# Mutating a minibinder against a MarR family regulator

The binder covered a mostly helical surface of a MarR family winged helix-turn-helix transcriptional regulator from Alkalicoccobacillus plakortidis. This surface ran from the N-terminus along a helix rich in glutamine, then on to a patch bearing serines and lysines.

Target sequence: MRNFNSDLSYMIQQINHSMEQMINERLESEGVSTSQARVLYHLYTTEGSNQREIQTSLSIKSSSLTKLIDILEKKQLVIRKESPNDSRVKLIFLTEKGKEKEKRLWQLREETETFLSQSLTPEQKDKLIEYLATIKGTLN

Starting binder, 76 residues: QNGGVSPFFLDFARSAAEEYYGEVSDAYPDRIFELIDELEAIMARDDADDEEALAERRRLNNELWDVVEEFIDALQ

Structure prediction before any mutation:
Amino acid sequence: MRNFNSDLSYMIQQINHSMEQMINERLESEGVSTSQARVLYHLYTTEGSNQREIQTSLSIKSSSLTKLIDILEKKQLVIRKESPNDSRVKLIFLTEKGKEKEKRLWQLREETETFLSQSLTPEQKDKLIEYLATIKGTLN
Amino acid sequence: QNGGVSPFFLDFARSAAEEYYGEVSDAYPDRIFELIDELEAIMARDDADDEEALAERRRLNNELWDVVEEFIDALQ
Repeated sequence: MRNFNSDLSYMIQQINHSMEQMINERLESEGVSTSQARVLYHLYTTEGSNQREIQTSLSIKSSSLTKLIDILEKKQLVIRKESPNDSRVKLIFLTEKGKEKEKRLWQLREETETFLSQSLTPEQKDKLIEYLATIKGTLN
Repeated sequence: QNGGVSPFFLDFARSAAEEYYGEVSDAYPDRIFELIDELEAIMARDDADDEEALAERRRLNNELWDVVEEFIDALQ
């Protein structure tokens, strides 16, 4: 019997795939890509980052990040300023428009969490998180 | 990140396509093999993290999931 729906690995991958599709659709409605959203979130929590710090946080190649920052700057969501310590180094900041965009993206993240748990009681959600944490511990 | 592409899922999809080849329409496993090859090729590119490459990877990954799920449903 081919009972793939009893496999934890298949179920977890299906959930992750469906969740990523939903998130991507919501981000598209806001006019940003997943990569762009990740940059905005980093900057919201760590203002004044240089490119290397963002690269490390996102695990992304320098050339690809440069293109992402160019796009975000053209959208007026970020700006580059010279570092006071080295004029060859740019620090990247959210604009006011970028802060408003990140606030909206955070609301979408919260809506996603509510949607994911809408069919669970608080007790069921807590127990599920406990089980997932146990599995995560095993994989370490 | 792999732009939503799971190496474990690619391995699962390839294994299922190989193991159950010929049990239902061959179009499913044939397309699965093709999509895996395309995904592996785009992930190996120097520009794999660029926006356009990530968008193409996501489109292919979505189709792979659709085909795999249809294949698995057909086997049941």

All structures and changes in binding described here came from computation, with nothing measured. Each step introduced two mutations into the baseline, the best binder up to that point, and was compared with it. Residues belong to the binder unless marked as the target's.

Step 1. Leucine went in place of Ser6, a loop residue hydrogen-bonded to target Gln13, and aspartate in place of Phe12, which rested against target Phe4 and Tyr10 from helix 1. Predicted affinity fell sharply, and the baseline stayed. No reliable complex emerged. Putting a charge against two aromatic rings was plausibly costly, though the mutations could not be judged separately.

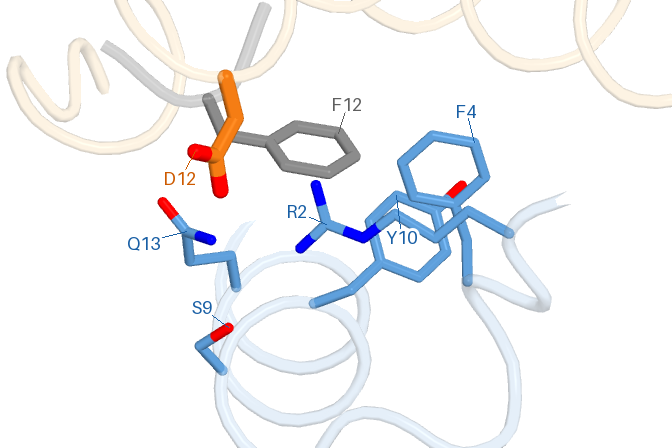
Aspartate in place of Phe12 near target Phe4, Tyr10 and Gln13, with the old side chain gray, the new one orange and target residues blue. The close-ups each come from a single predicted structure, whose polar contacts are dashed; the discussion ignores those that don't recur across predictions.

Step 2. Tyrosine was tried in place of Phe12, beside the same target rings, with arginine in place of Asp50, a loop residue that hydrogen-bonded to target Ser64 and formed a salt bridge with target Lys67. The pair brought a large fall in predicted affinity and was dropped. The binder's placement became uncertain. Arginine may have been repelled by the lysine, or tyrosine's hydroxyl may have fitted poorly.

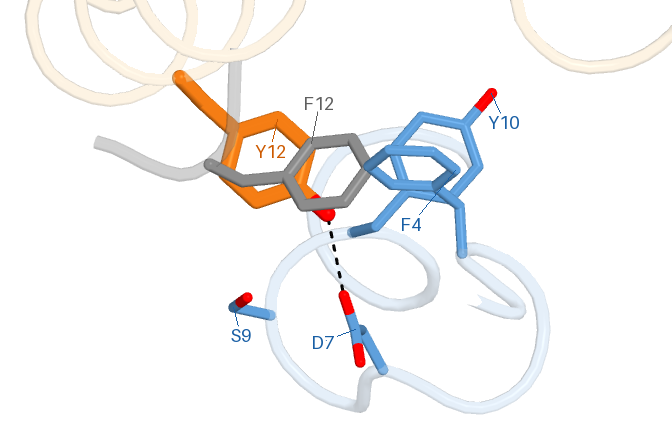
Tyrosine in place of Phe12, with target Phe4, Asp7, Ser9 and Tyr10.

Step 3. Methionine took the place of Glu69, which hydrogen-bonded to target Gln14 from helix 3, and isoleucine that of the terminal Gln76, which only grazed target Arg2 and Asn5. Predicted affinity dropped steeply, leaving the baseline as it was. Without a trustworthy structure, the cause could only be inferred, but methionine is a poor substitute for a carboxylate as a hydrogen-bond acceptor.

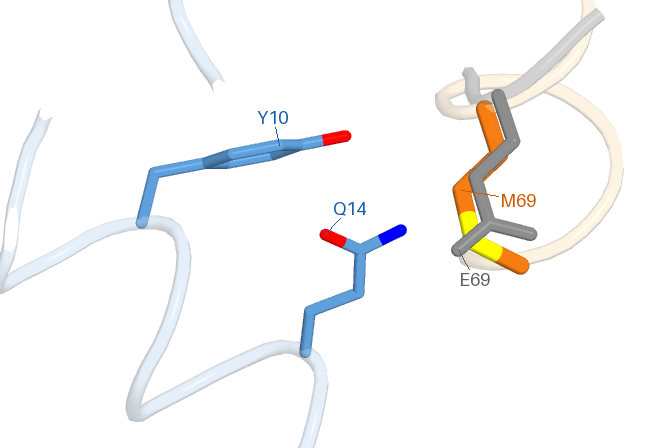
Methionine in place of Glu69, with target Tyr10 and Gln14.

Step 4. This variant had proline in place of Glu69, the partner of target Gln14, and arginine in place of Leu75, which lay against target Arg2 from helix 3. It was set aside when predicted affinity fell. Pro69 merely brushed target Tyr10, and Arg75 found no lasting partner. Asn62 also lost target Gln21, and Ile72 lost target Tyr10, suggesting that helix 3 sat less snugly, perhaps because proline strains helices.

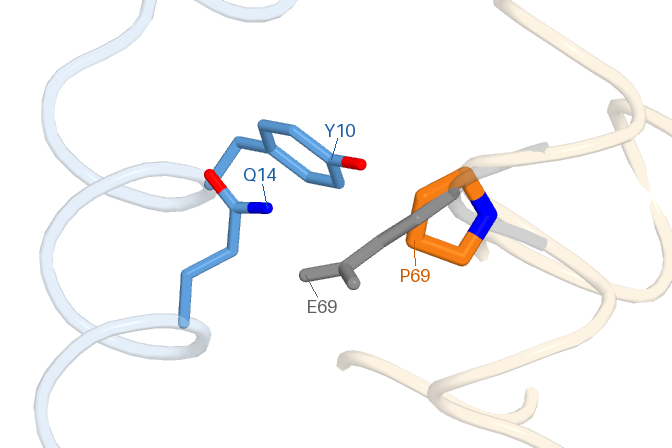
Proline in place of Glu69, with target Tyr10 and Gln14.

Step 5. Arginine went in place of Glu23, a loop residue salt-bridged to target Arg2. Phenylalanine replaced Glu51 in helix 3, which hydrogen-bonded to target Ser33 and Gln36 and leaned on target Leu68. Predicted affinity declined, so neither was kept. Arg23 hardly reached target Met1, and Phe51 had no steady contact. Asp46 gained a salt bridge to target Lys61 and Asp49 met target Ser64, but Ser6 and Asp50 lost hydrogen bonds. The binder seemed to have shifted without its two glutamates.

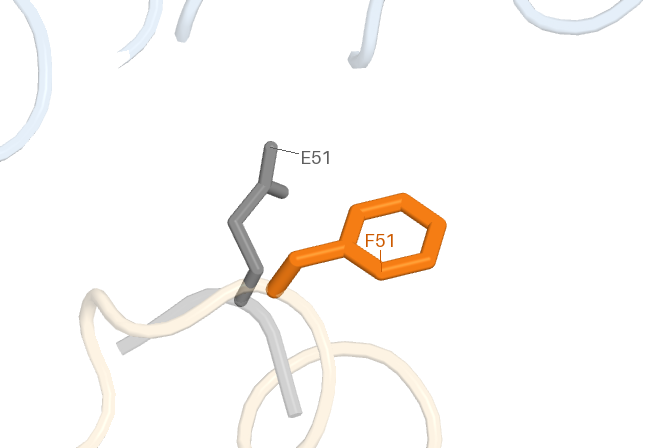
Phenylalanine in place of Glu51, with the old binder laid onto the new pose and no target residue near enough to draw.

Step 6. Asparagine was put in place of Phe12, the neighbor of target Phe4 and Tyr10, and glutamine in place of Glu69, which bonded to target Gln14. A large loss of predicted affinity ruled the variant out. It had no dependable binding mode. Glutamine preserved much of glutamate's shape, so the missing phenyl ring was a natural suspect, although the lost charge could also have mattered.

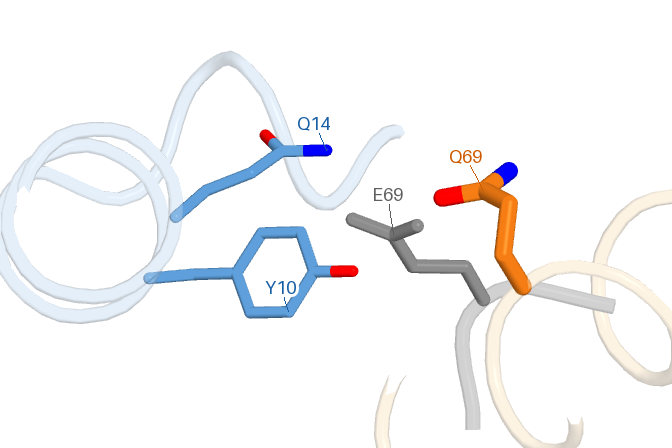
Glutamine in place of Glu69, with target Tyr10 and Gln14.

Step 7. Leucine stood in place of Phe9 in helix 1, which lay against target Gln13 and hydrogen-bonded to it through the backbone. Threonine replaced Asn61 in helix 3, which skimmed target His17. Predicted affinity went down, and the baseline held. Thr61 touched the histidine just as lightly, while Leu9 scarcely reached the glutamine. A broad phenyl ring probably covered that side chain better.

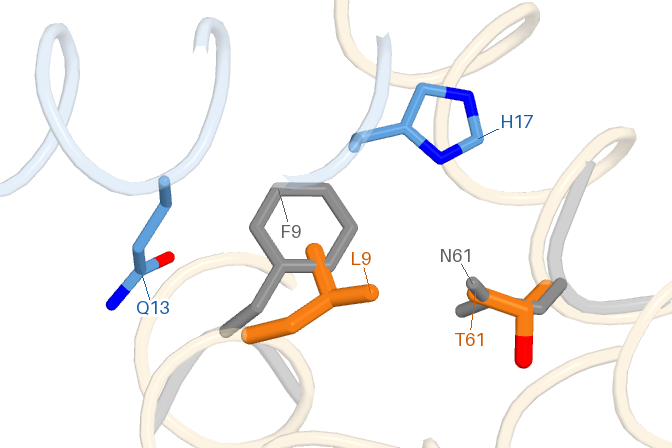
Leucine in place of Phe9 and threonine in place of Asn61, with target Gln13 and His17.

Step 8. In helix 3, glutamine went in place of Arg58, which rested on target Asn24, and histidine in place of Asn62, which met target His17 and Gln21. Predicted affinity fell far below the baseline's, and both were discarded. His62 added hydrogen bonds to both of its neighbors, but Gln58 had little contact with the target asparagine, and Asp50 no longer lay against target Lys67. These losses may have outweighed the new bonds, though they hardly explained so large a fall.

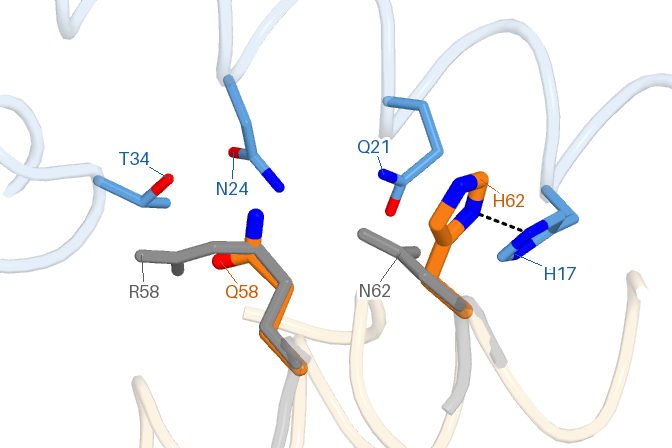
Histidine in place of Asn62 and glutamine in place of Arg58, with target His17, Gln21, Asn24 and Thr34.

Step 9. Histidine was tried in place of Phe9, which covered target Gln13, and methionine in place of Asn62, next to target His17 and Gln21. The baseline remained after a steep fall in predicted affinity. The complex could not be modelled with confidence. Position 9 may have needed a larger, less polar ring, or position 62 a shorter side chain.

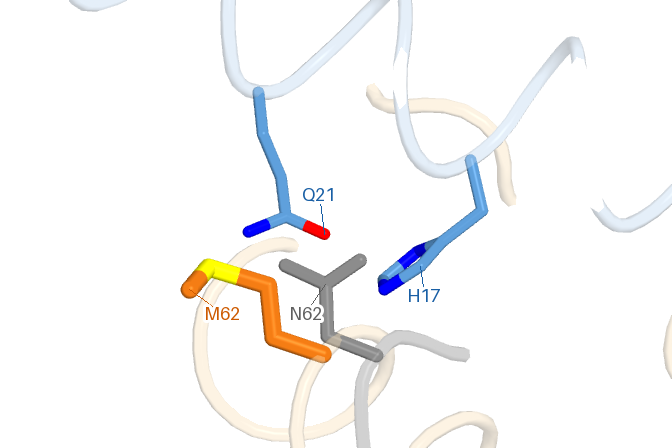
Methionine in place of Asn62, with target His17 and Gln21.

Step 10. Tyrosine took the place of Asp49, a loop residue touching target Ile60, and serine that of Glu69, the partner of target Gln14. Predicted affinity fell heavily, and the variant went no further. No convincing arrangement of the chains was found. Tyrosine may have crowded the loop, and serine was probably too short to reach the glutamine.

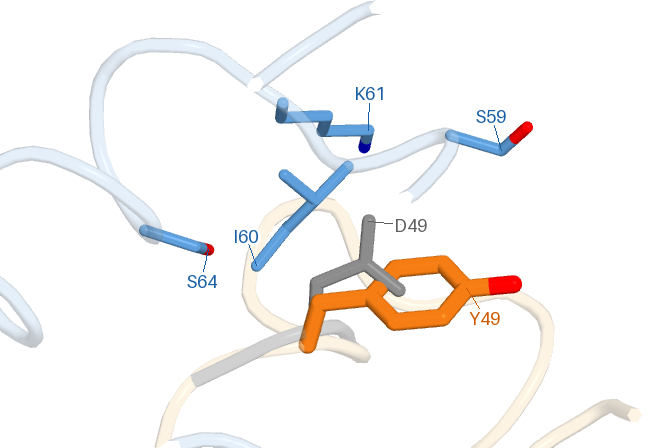
Tyrosine in place of Asp49, laid onto the earlier design's pose, with target Ser59, Ile60, Lys61 and Ser64.

Step 11. Leucine went in place of Gly4, a loop residue in faint contact with target Glu20, and asparagine in place of Glu69, again beside target Gln14. Predicted affinity was much lower, so the baseline stood. Asn69 hydrogen-bonded to both target Tyr10 and Gln14, while Leu4 had no stable partner and Ile72 lost its contact with that tyrosine. Hydrogen bonding at position 69 was apparently not enough to protect the interface, though removing a flexible glycine may also have hurt.

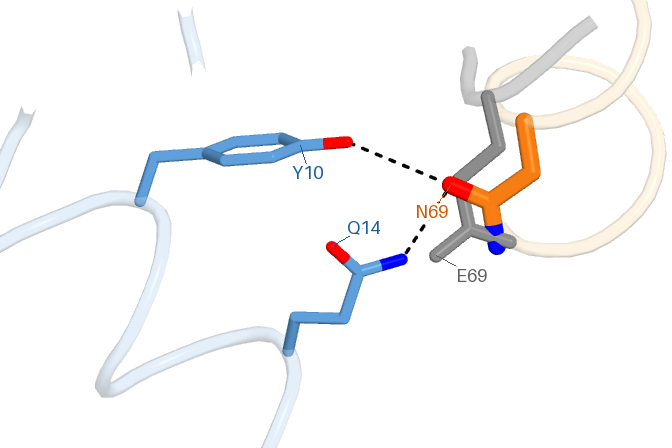
Asparagine in place of Glu69, with target Tyr10 and Gln14.

Step 12. Arginine in place of Glu23, the salt-bridge partner of target Arg2, was combined with threonine in place of Asp49, which touched target Ile60. Predicted affinity fell, and the pair was not retained. Thr49 kept the isoleucine contact and added a hydrogen bond to target Ser64. Arg23 made no lasting contact, and Ser6 lost its bond to target Gln13. As in step 5, reversing the charge opposite a target arginine was a likely cost.

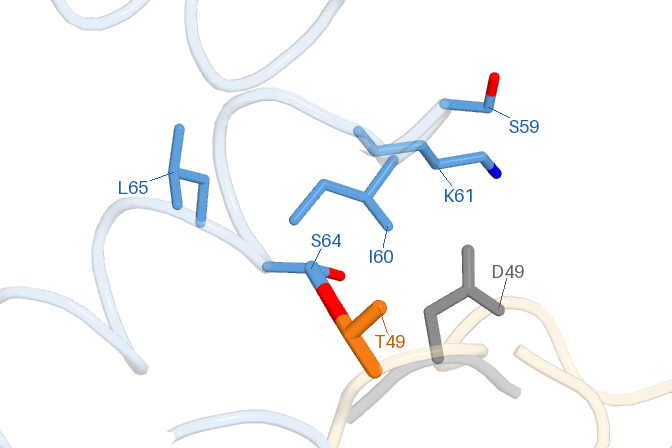
Threonine in place of Asp49, with target Ile60, Lys61, Ser64 and Leu65.

Step 13. Histidine was put in place of Phe9, over target Gln13, and threonine in place of Glu23, opposite target Arg2. The result was a large drop in predicted affinity and no new baseline. The binding geometry was unresolved. The recurrence of this result with His9 cast suspicion on it, but threonine could not have kept the salt bridge either.

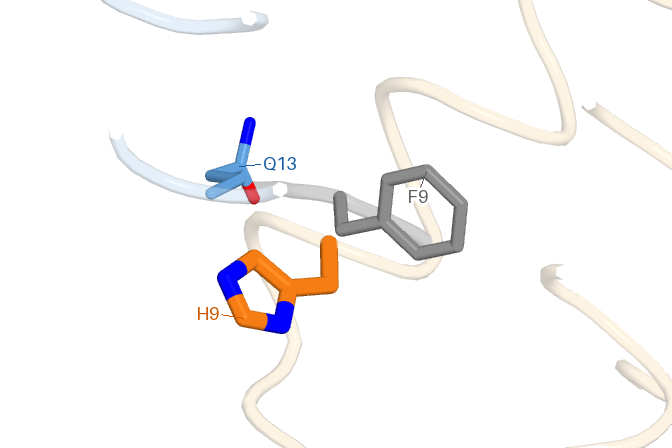
Histidine in place of Phe9, laid onto the earlier design's pose, with target Gln13.

Step 14. Serine went in place of Glu51, which bonded to target Ser33 and Gln36, and asparagine in place of Leu54, a helix 3 residue that brushed target Ser35. Predicted affinity sank a long way, and both were abandoned. No credible complex was obtained. Serine probably lacked the reach to bridge the glutamate's partners, while losing the leucine could have destabilized the binder itself.

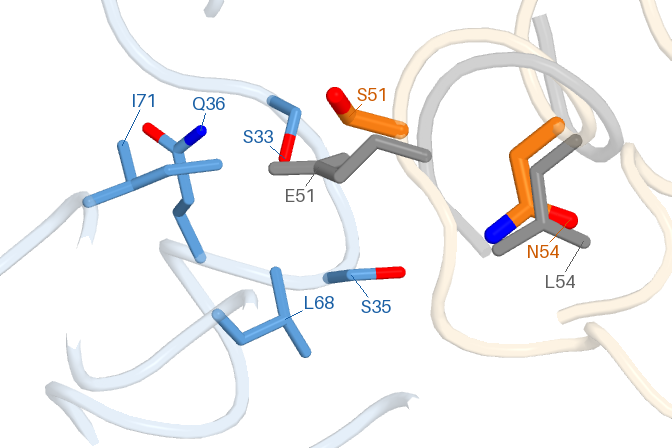
Serine in place of Glu51 and asparagine in place of Leu54, laid onto the earlier design's pose, with target Ser33, Ser35, Gln36 and Leu68.

Step 15. Serine stood in place of Arg45, a loop residue with no regular target partner, and aspartate in place of Asn62, beside target His17 and Gln21. Predicted affinity was essentially unchanged, and the baseline was kept. Ser45 grazed target Lys61, and Asp62 held the glutamine contact but not the histidine one. Aspartate's close match to asparagine in size may explain the tolerance.

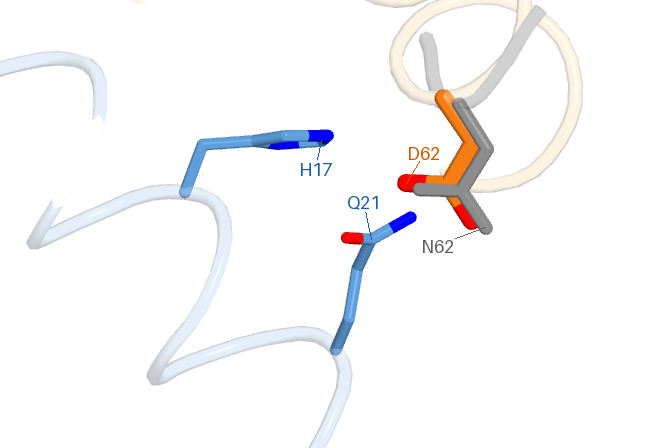
Aspartate in place of Asn62, with target His17 and Gln21.

Step 16. Asparagine took the place of Asp26 in helix 2, which had no steady target contact, and valine that of Ile72 in helix 3, which lay against target Phe4 and Tyr10. Predicted affinity rose, and this variant became the baseline. Val72 kept both aromatic neighbors, Asn26 stayed clear of the target, and Ser6 lost its bond to target Gln13. The contacts did not explain the gain, which might have come from a better fit of the smaller valine or from the removed charge.

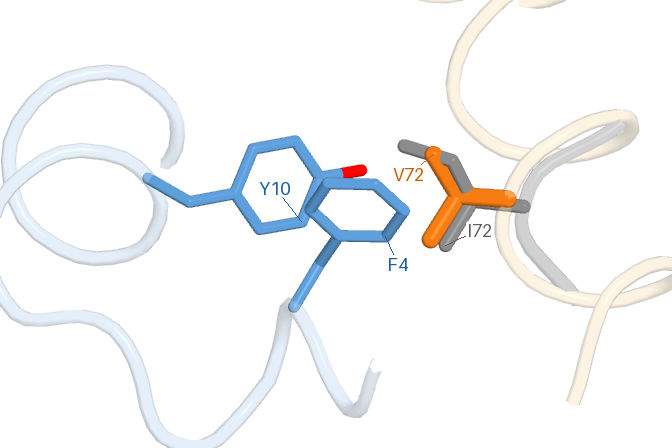
Valine in place of Ile72, with target Phe4 and Tyr10.

Step 17. Asparagine went in place of Gln1, which in the new baseline hydrogen-bonded to target Arg38, and leucine in place of Arg57, a helix 3 residue without a steady target partner. Predicted affinity increased, and both mutations were carried forward. Asn1 bonded to target Ser35 instead, Leu57 remained off the interface, and Asp49 gained contact with target Lys61. The new contacts may have helped, or leucine may have steadied the helix.

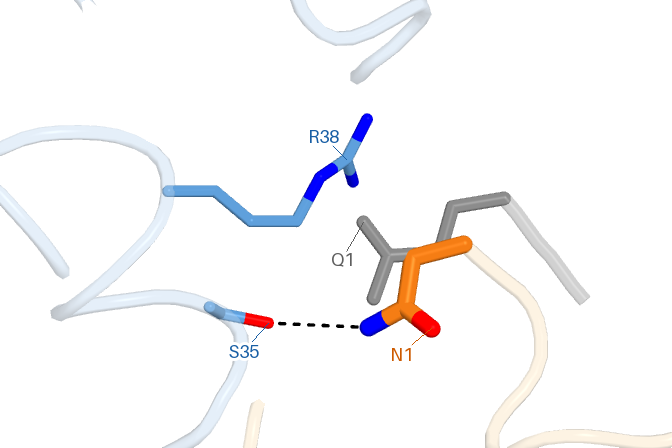
Asparagine in place of Gln1, with target Ser35 and Arg38.

Step 18. Tryptophan was tried in place of Asp49, which now touched target Ile60 and Lys61 and hydrogen-bonded to the lysine's backbone. Glutamine replaced Trp65, which spanned target Gln13, Gln14 and His17 from helix 3. Predicted affinity plunged, and the step 17 baseline stayed. The binder could not be placed reliably. Losing the broad indole probably left a gap, and a bulky ring at position 49 may have fitted badly, as suspected in step 10.

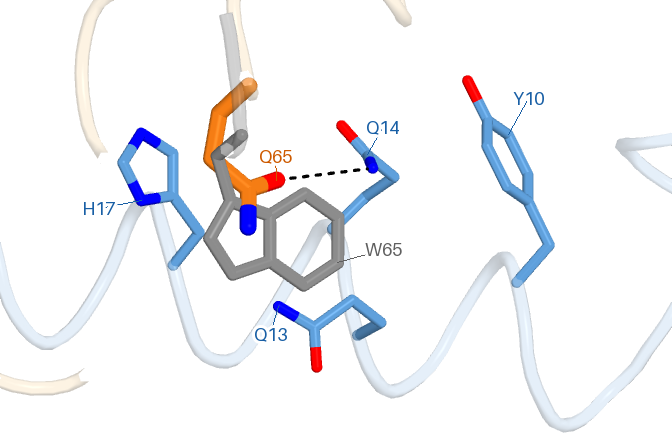
Glutamine in place of Trp65, with target Tyr10, Gln13, Gln14 and His17.

Step 19. Leucine went in place of both Tyr20, which rested on target Met1 and Phe4 from helix 1, and Glu51, which bonded to target Ser33 and Gln36 and touched target Leu68. Predicted affinity fell sharply, and the variant was rejected. Leu20 kept only the phenylalanine contact, and Leu51 nestled against target Leu68 and Ile71. Asp50, Arg58 and Glu69 lost their respective contacts with target Ser64, Asn24 and Gln14. Nonpolar packing at position 51 apparently could not make up for the lost interactions.

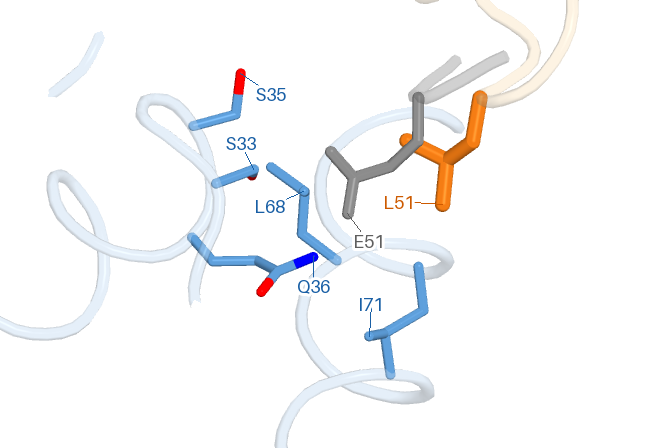
Leucine in place of Glu51, with target Ser33, Gln36, Leu68 and Ile71.

The best design was that of step 17, carrying Asn1, Asn26, Leu57 and Val72. Its interface was modelled with confidence, and its predicted affinity was far above that of the starting binder.

Final sequence: NNGGVSPFFLDFARSAAEEYYGEVSNAYPDRIFELIDELEAIMARDDADDEEALAELRRLNNELWDVVEEFVDALQ

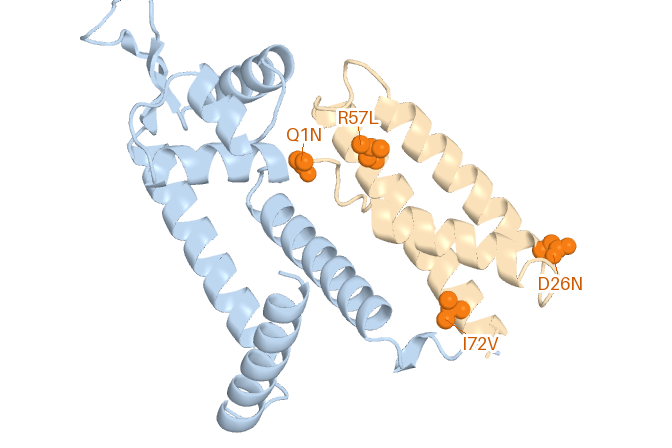
The whole final complex, with the target pale blue, the binder pale orange and side chains that differ from the start as orange spheres.

Because mutations came in pairs, the preferences at single positions remained inferences. The predictions favored nonpolar cover for the target's N-terminal region, with Phe12 and Val72 against target Phe4 and Tyr10, and Tyr20 and Leu75 against target Met1. Along the adjoining target helix they favored broad rings, with Phe9 on target Gln13 and Trp65 across target Gln13, Gln14 and His17. Long side chains suited positions 69 and 58, with glutamate bonding to target Gln14 and arginine lying on target Asn24. A compact asparagine or aspartate suited position 62, beside target Gln21.

At the other end of the site, the predictions favored carboxylates: Glu51 for target Ser33 and Gln36, Asp50 for target Ser64 and Lys67, and Asp49 near target Lys61, with Asn1 reaching target Ser35. They argued against reversing the charge at positions 23 and 50, adding polarity at 9 and 12, placing bulky rings at 49, and replacing Glu51, Trp65 or Glu69. Extra hydrogen bonds did not ensure higher predicted affinity, which rose only when modest changes at the interface, paired with mutations away from it, left these main contacts in place.